The binder covers a mostly helical surface of the bacterial crossover junction endodeoxyribonuclease RuvC, where alanines, leucines and aromatic rings lie among charged residues, beside loops and a strand. The binder itself is a 77-residue minibinder with two main helices.

Target sequence: MKVLGVDPGTYKTGWGFIEGTRGGFSRCEWGVIKPVKTRPLPQRLACVYDGLDDIRKKYVPDVIVCEDTFLHKDVRAALSIGRAWAMAALAAAKNGLPFSTYSPTEIKKSVTGYGRAGKEQMTSQIRTLLGISGEVPEDAADALSCAYCHLTDMRNYTQKPFLECAR

Starting binder sequence: GMSPLERLRAEMERFVERALAALRRLVAGMFVADENGRIRPPPGGIASEARVRALLRALDEIDRETRRYERRIAALQ

Modelled complex:
Amino acid sequence: MKVLGVDPGTYKTGWGFIEGTRGGFSRCEWGVIKPVKTRPLPQRLACVYDGLDDIRKKYVPDVIVCEDTFLHKDVRAALSIGRAWAMAALAAAKNGLPFSTYSPTEIKKSVTGYGRAGKEQMTSQIRTLLGISGEVPEDAADALSCAYCHLTDMRNYTQKPFLECAR
Amino acid sequence: GMSPLERLRAEMERFVERALAALRRLVAGMFVADENGRIRPPPGGIASEARVRALLRALDEIDRETRRYERRIAALQ
């Protein structure tokens, strides 16, 4: 299974690609899309979309996955997440790919076994799980965590290999 | 009661909630469930141009209204 995780934002969008199974992975790639921050919002969104589409072409994932909540104390952050999230969904829809979403709690439980893990704990644990010895940008670590959640979800490995993730 | 600034920030929060709900609905409209319940693009393989344009228009409208709220908030500070 080839999974492309996305951590959306209009100023930084993390991406993480994992190829493997529940029992192990064979390939892991990651990065951050950084639109020029002084550009108008439409141009920044176009940059996010184009960047995700380039990554999709390069790694040929079976699914694009995102975290499924935009709730945030800061409304500007919530909008940034939601706008870039829409670009990830559009990249899937325009290319015939499934688009799966996971709650923050689901992702945290998958990575650390604990639904309320802190950001530092999440980054440290995903690096360990994927055998990454170097630094991983926080946004890329979040994207990899989302991809890992999908890769390890038992519902993606039933006798009907395509199941909607529970919300 | 609430100050004018507090009321305006509350109004913006409600707008943001509605804006994000609208984005979710537009995105959901680009997909269908397959026979296994998995969400996939509709038959024909891609979202229609009309659905793409609707999403882009919504993003543009949200951007304009957000900038308007920010100017109104700045005027009260």

Every structure and binding outcome here comes from computation, and none is measured. Each variant is made from the running best, initially the starting binder, and substituted residues always belong to the binder.

## L23K

Leu23, in the first helix, only grazes target Gly82 and Arg83. Which word fits the L23K variant's predicted binding: stronger or weaker?

Weaker. Lysine hydrogen-bonds to target Thr69, but the binder sits differently, suggesting that the original arrangement accommodates a charge here poorly.

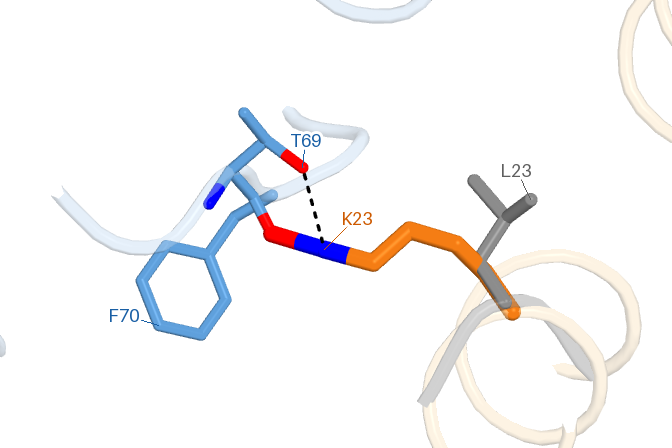
L23K near target Thr69 and Phe70, with the old binder overlaid on the new pose, the old side chain gray, the new orange and target residues blue. Only one of the repeated predictions is pictured each time, with dashes for its possible hydrogen bonds; some don't hold up in repeat predictions, and the text doesn't count them.

## G37S+D63K

Gly37 has no lasting target contact, while Asp63, in the second helix, rests against target Leu41. How does G37S+D63K compare with the running best in predicted affinity?

It falls short. Ser37 stays unengaged, and Lys63 meets target Leu79 close to Arg83. The binder shifts and its Arg24 loses a salt bridge to target Asp68. Repulsion around Lys63 may contribute.

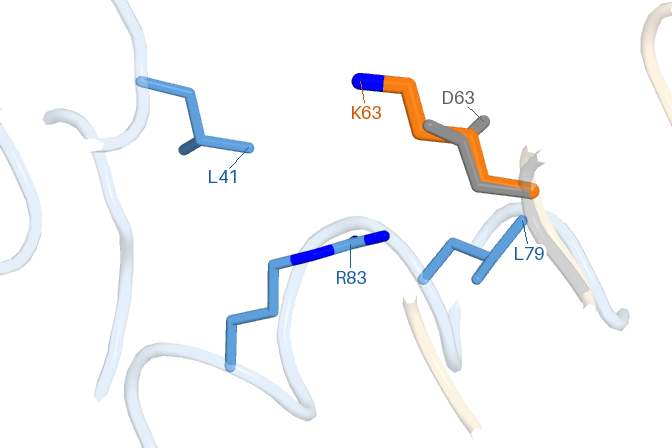
D63K with target Leu41, Leu79 and Arg83, the old binder overlaid on the new pose.

## L20V+E70D

Leu20, in the first helix, nestles against target Phe70, Ala78 and Leu79; binder Glu70 pairs with target Arg76. Is L20V+E70D predicted to bind more tightly than the running best?

No, less tightly. Aspartate keeps the salt bridge, but valine reaches only Phe70, so lost hydrophobic packing is the likelier cause.

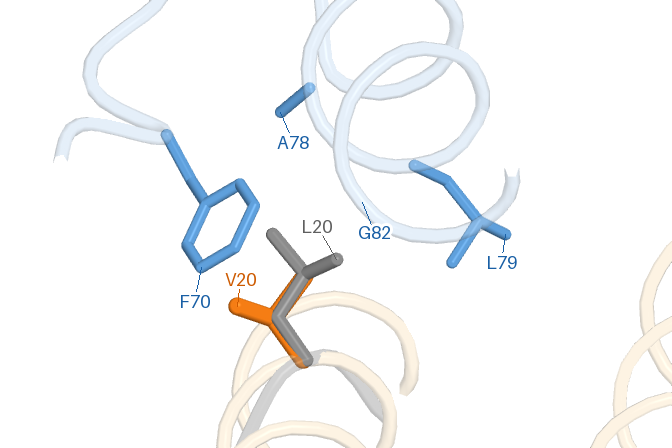
L20V with target Phe70, Ala78 and Leu79.

## I46V

Ile46, in a loop, leans on target Lys94. Does modelled binding survive I46V intact?

Yes, and it improves, making this the running best. Valine touches both Lys94 and Asn95 of the target, and binder Val27 gains target Phe99. A smaller side chain may let the loop settle closer.

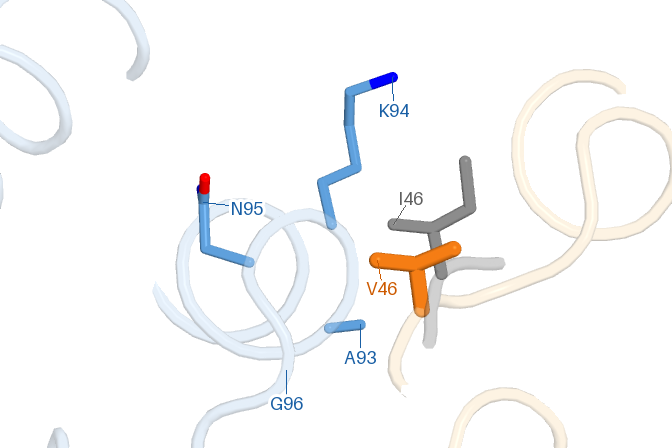
I46V with target Lys94 and Asn95.

## M30I+E70R

Met30, in the first helix, covers target Ala89, Leu90 and Ala93, while Glu70 now just brushes target Arg76. Is predicted binding stronger or weaker with M30I+E70R?

Neither; it is about equal, and the running best stays. The binder docks differently, with Ile30 on target Trp85 and Phe99 and Arg70 near the like-charged Arg76. New packing may offset that repulsion.

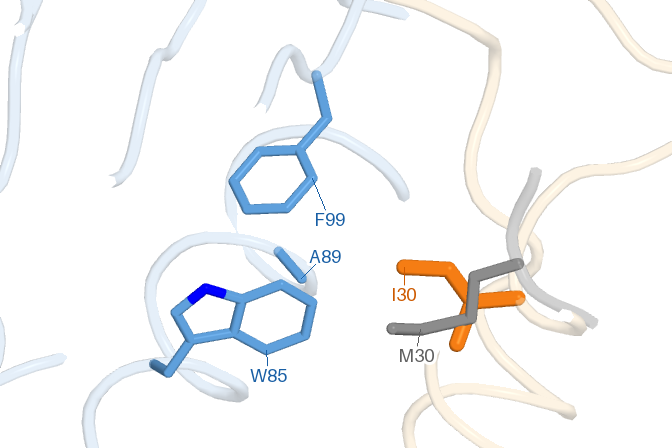
M30I with target Trp85, Ala89 and Phe99, the old binder overlaid on the new pose.

## M12F+R40Q

Met12, in the first helix, touches target Val75; the strand residue Arg40 has no steady partner. Where does M12F+R40Q stand against the running best in computed affinity?

It comes out ahead, and both substitutions carry forward. Phe12 keeps the Val75 contact, Gln40 skims target Pro98, and binder Glu70 settles against target Arg76. Either the ring's broader surface or the removal of a positive charge could help.

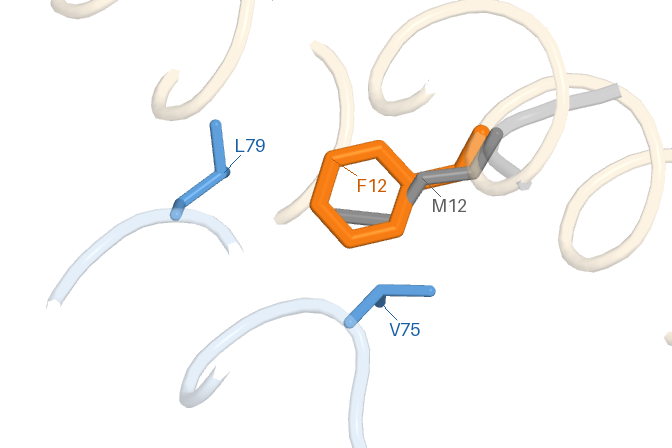
M12F with target Val75 and Leu79.

## V16L+I39V

Val16, in the first helix, contacts target Val75 and Leu79, and the strand residue Ile39 shares a backbone hydrogen bond with target Phe99. Is V16L+I39V expected to bind more tightly than the running best?

No, less tightly. Leu16 trades Leu79 for target Arg76, and Val39 lacks the backbone bond. Crowding along the helix or a loosened strand could be responsible.

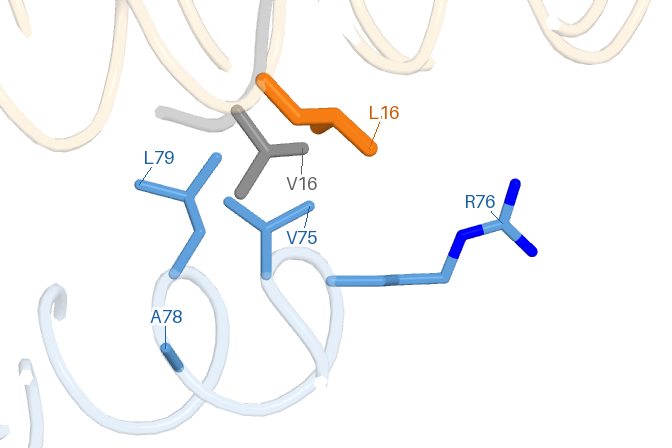
V16L with target Val75, Arg76 and Leu79.

## L55I+I62V

In the second helix, Leu55 lies on target Ala86, and Ile62 scarcely reaches target Leu79 and Arg83. Does predicted binding come through L55I+I62V intact?

No, it weakens greatly. Ile55 moves to target Leu90, Val62 remains marginal, and binder Leu20 and Val27 each lose some packing. Branching beside the backbone may disturb the helix's fit, though either substitution could carry the cost.

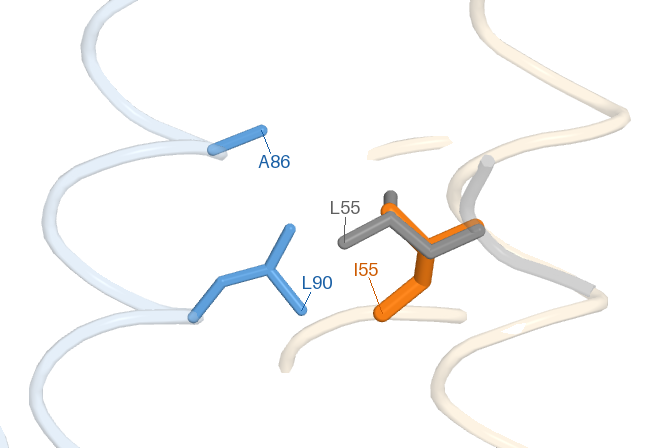
L55I with target Ala86 and Leu90.

## L20Y+R38L

Leu20 sits among target Phe70, Ala78 and Leu79. Arg38, on the strand, hydrogen-bonds to target Tyr102 and pairs with Asp153, close to Arg155. Does L20Y+R38L make modelled binding stronger or weaker?

Much weaker. Tyr20 turns to target Thr69, Leu71 and Gly82, while Leu38 lies against target Arg155 and Asn156. An oversized ring and the loss of arginine's polar bonds may both hurt.

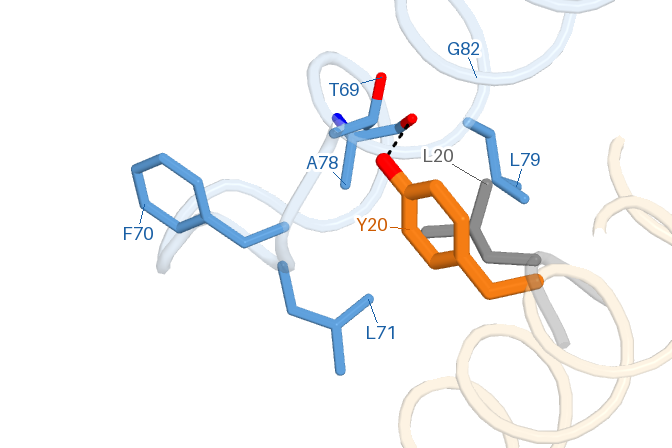
L20Y with target Thr69, Phe70, Leu71 and Gly82.

## E13I+V27Y

In the first helix, Glu13 touches target Val75, and Val27 fits against target Trp85, Ala86, Ala89 and Phe99. How does the predicted affinity of E13I+V27Y compare with the running best's?

It falls far short. No reliable arrangement of the complex emerges, so there are no new contacts to interpret. Tyrosine may be too large for valine's space, but its effect is not isolated.

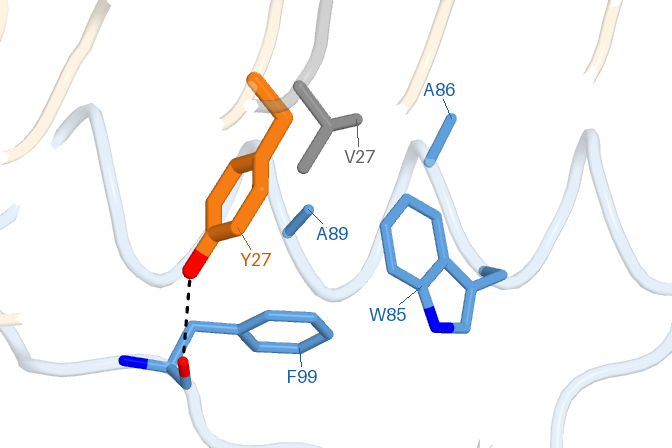
V27Y with target Trp85, Ala86, Ala89 and Phe99.

## L55F

Leu55 rests on the target's small Ala86. Is L55F predicted to bind more tightly than the running best?

No, less tightly. Phenylalanine reaches target Phe70, Gly82, Trp85 and Ala86, but with the binder repositioned. The ring probably does not fit the original arrangement.

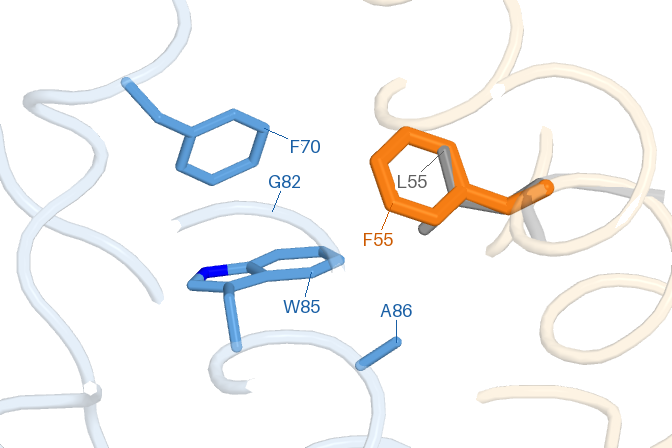
L55F with target Phe70, Gly82, Trp85 and Ala86, the old binder overlaid on the new pose.

## L20F

Leu20 spans target Phe70, Ala78 and Leu79. Does computed binding survive L20F intact?

No, it weakens. The ring keeps Phe70 and Ala78 but misses Leu79, and binder Val27 loses target Phe99. Both side chains are hydrophobic, so shape seems to matter here.

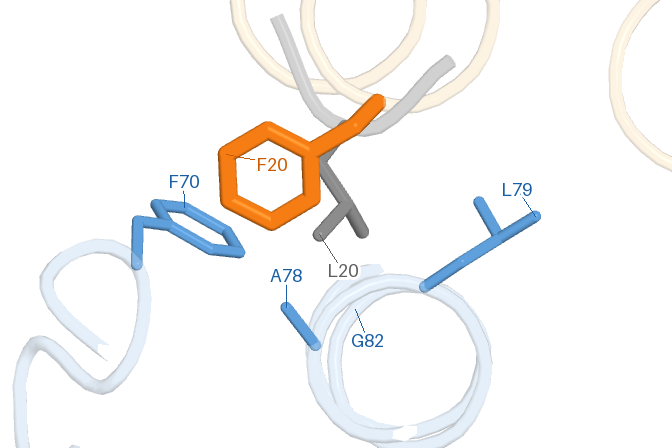
L20F with target Phe70, Ala78 and Leu79.

## V46N+L59T

Val46 contacts target Lys94, and Leu59, in the second helix, lies along target Arg83. Which describes predicted binding for V46N+L59T: stronger or weaker?

Weaker. Asn46 hydrogen-bonds to the backbone of target Gly96, while Thr59 only skirts Arg83 and Met87. Lysine and arginine have long carbon stems, which these polar replacements probably cover less well.

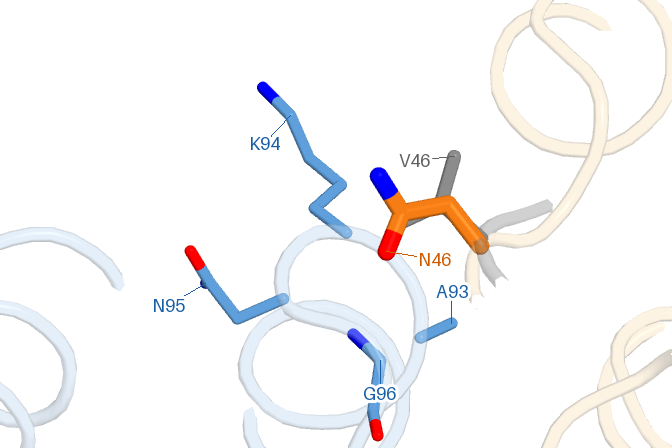
V46N with target Lys94, Asn95 and Gly96.

## V27I

Val27 meets target Trp85, Ala86, Ala89 and Phe99. How does V27I compare with the running best in modelled affinity?

It falls short. Isoleucine keeps all but Phe99, and binder Phe31 loses target Ala89. Even one extra carbon appears to crowd this spot.

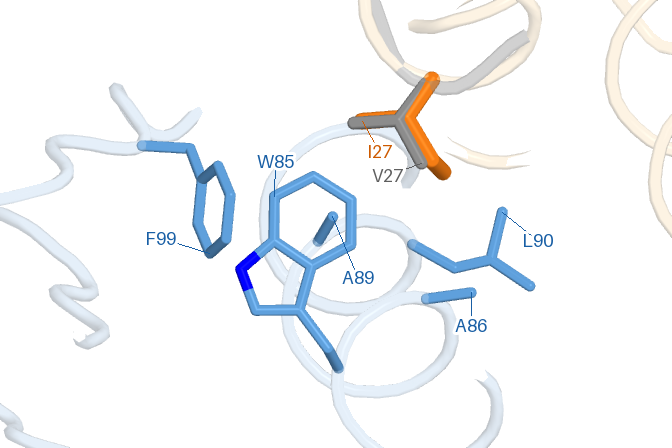
V27I with target Trp85, Ala86, Ala89 and Phe99.

## L20F+R24K

Leu20 touches target Phe70, Ala78 and Leu79; a turn along, Arg24 also contacts Phe70 and hydrogen-bonds to the backbone of target Asp68. Is L20F+R24K expected to bind more tightly than the running best?

No, less tightly. Phe20 adds target Thr69, Leu71 and Gly82, and Lys24 bonds to Asp68 and Thr69. However, binder Arg38 loses its salt bridge and Ile39 its backbone bond, so the local gains may come at the strand's expense.

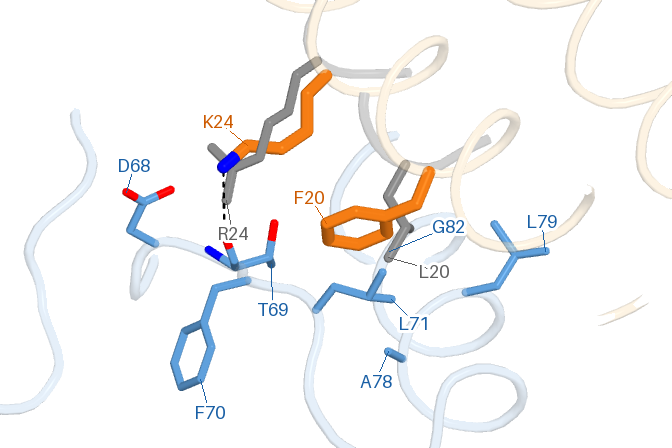
L20F+R24K with target Asp68, Thr69, Phe70 and Leu79.

## E35W+I39L

Glu35, in a loop, has no consistent target contact, and Ile39 holds target Phe99 backbone to backbone. Does predicted binding survive E35W+I39L intact?

Yes, and it improves, so both substitutions are kept. Trp35 lies against target Lys160, and Leu39 packs against Phe99 while retaining the backbone bond. Either addition of nonpolar contact could explain the gain.

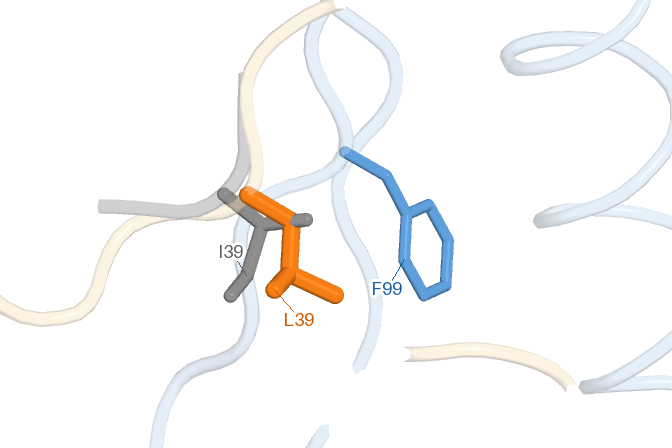
I39L with target Phe99.

## The interface as a whole

The overall best is M12F+E35W+I39L+R40Q+I46V, predicted to bind far better than the start, with a confidently modelled interface.

Its sequence: GMSPLERLRAEFERFVERALAALRRLVAGMFVADWNGRLQPPPGGVASEARVRALLRALDEIDRETRRYERRIAALQ

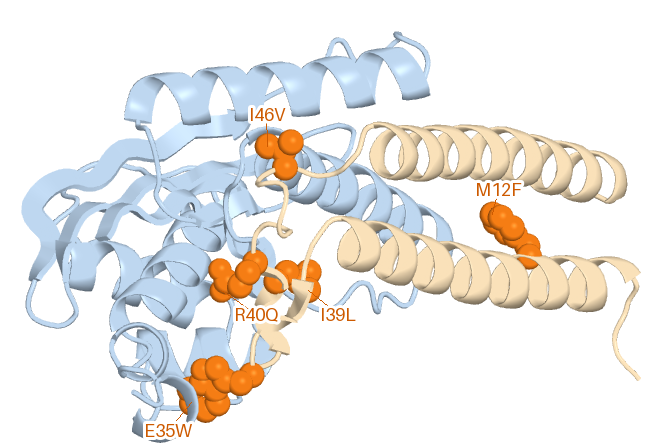
The whole final complex, with the target pale blue, the binder pale orange and side chains that differ from the start as orange spheres.

What does this target want from a binder? The predictions favor a closely fitted hydrophobic core: Leu20 against target Phe70, Ala78 and Leu79, the small Val27 beside target Trp85, and Leu55 over target Ala86. They also favor a compact valine at binder position 46, next to target Lys94.

Evidence from paired substitutions is less certain, but supports binder Val16 and Leu59, aromatic rings at 12 and 35, and a strand anchored by Arg38 to target Asp153 and by Leu39 to target Phe99. The predictions argue against lysine at binder position 23, and possibly 63, and against extra bulk at 20, 27 and 55, where new local contacts can cost the fit elsewhere.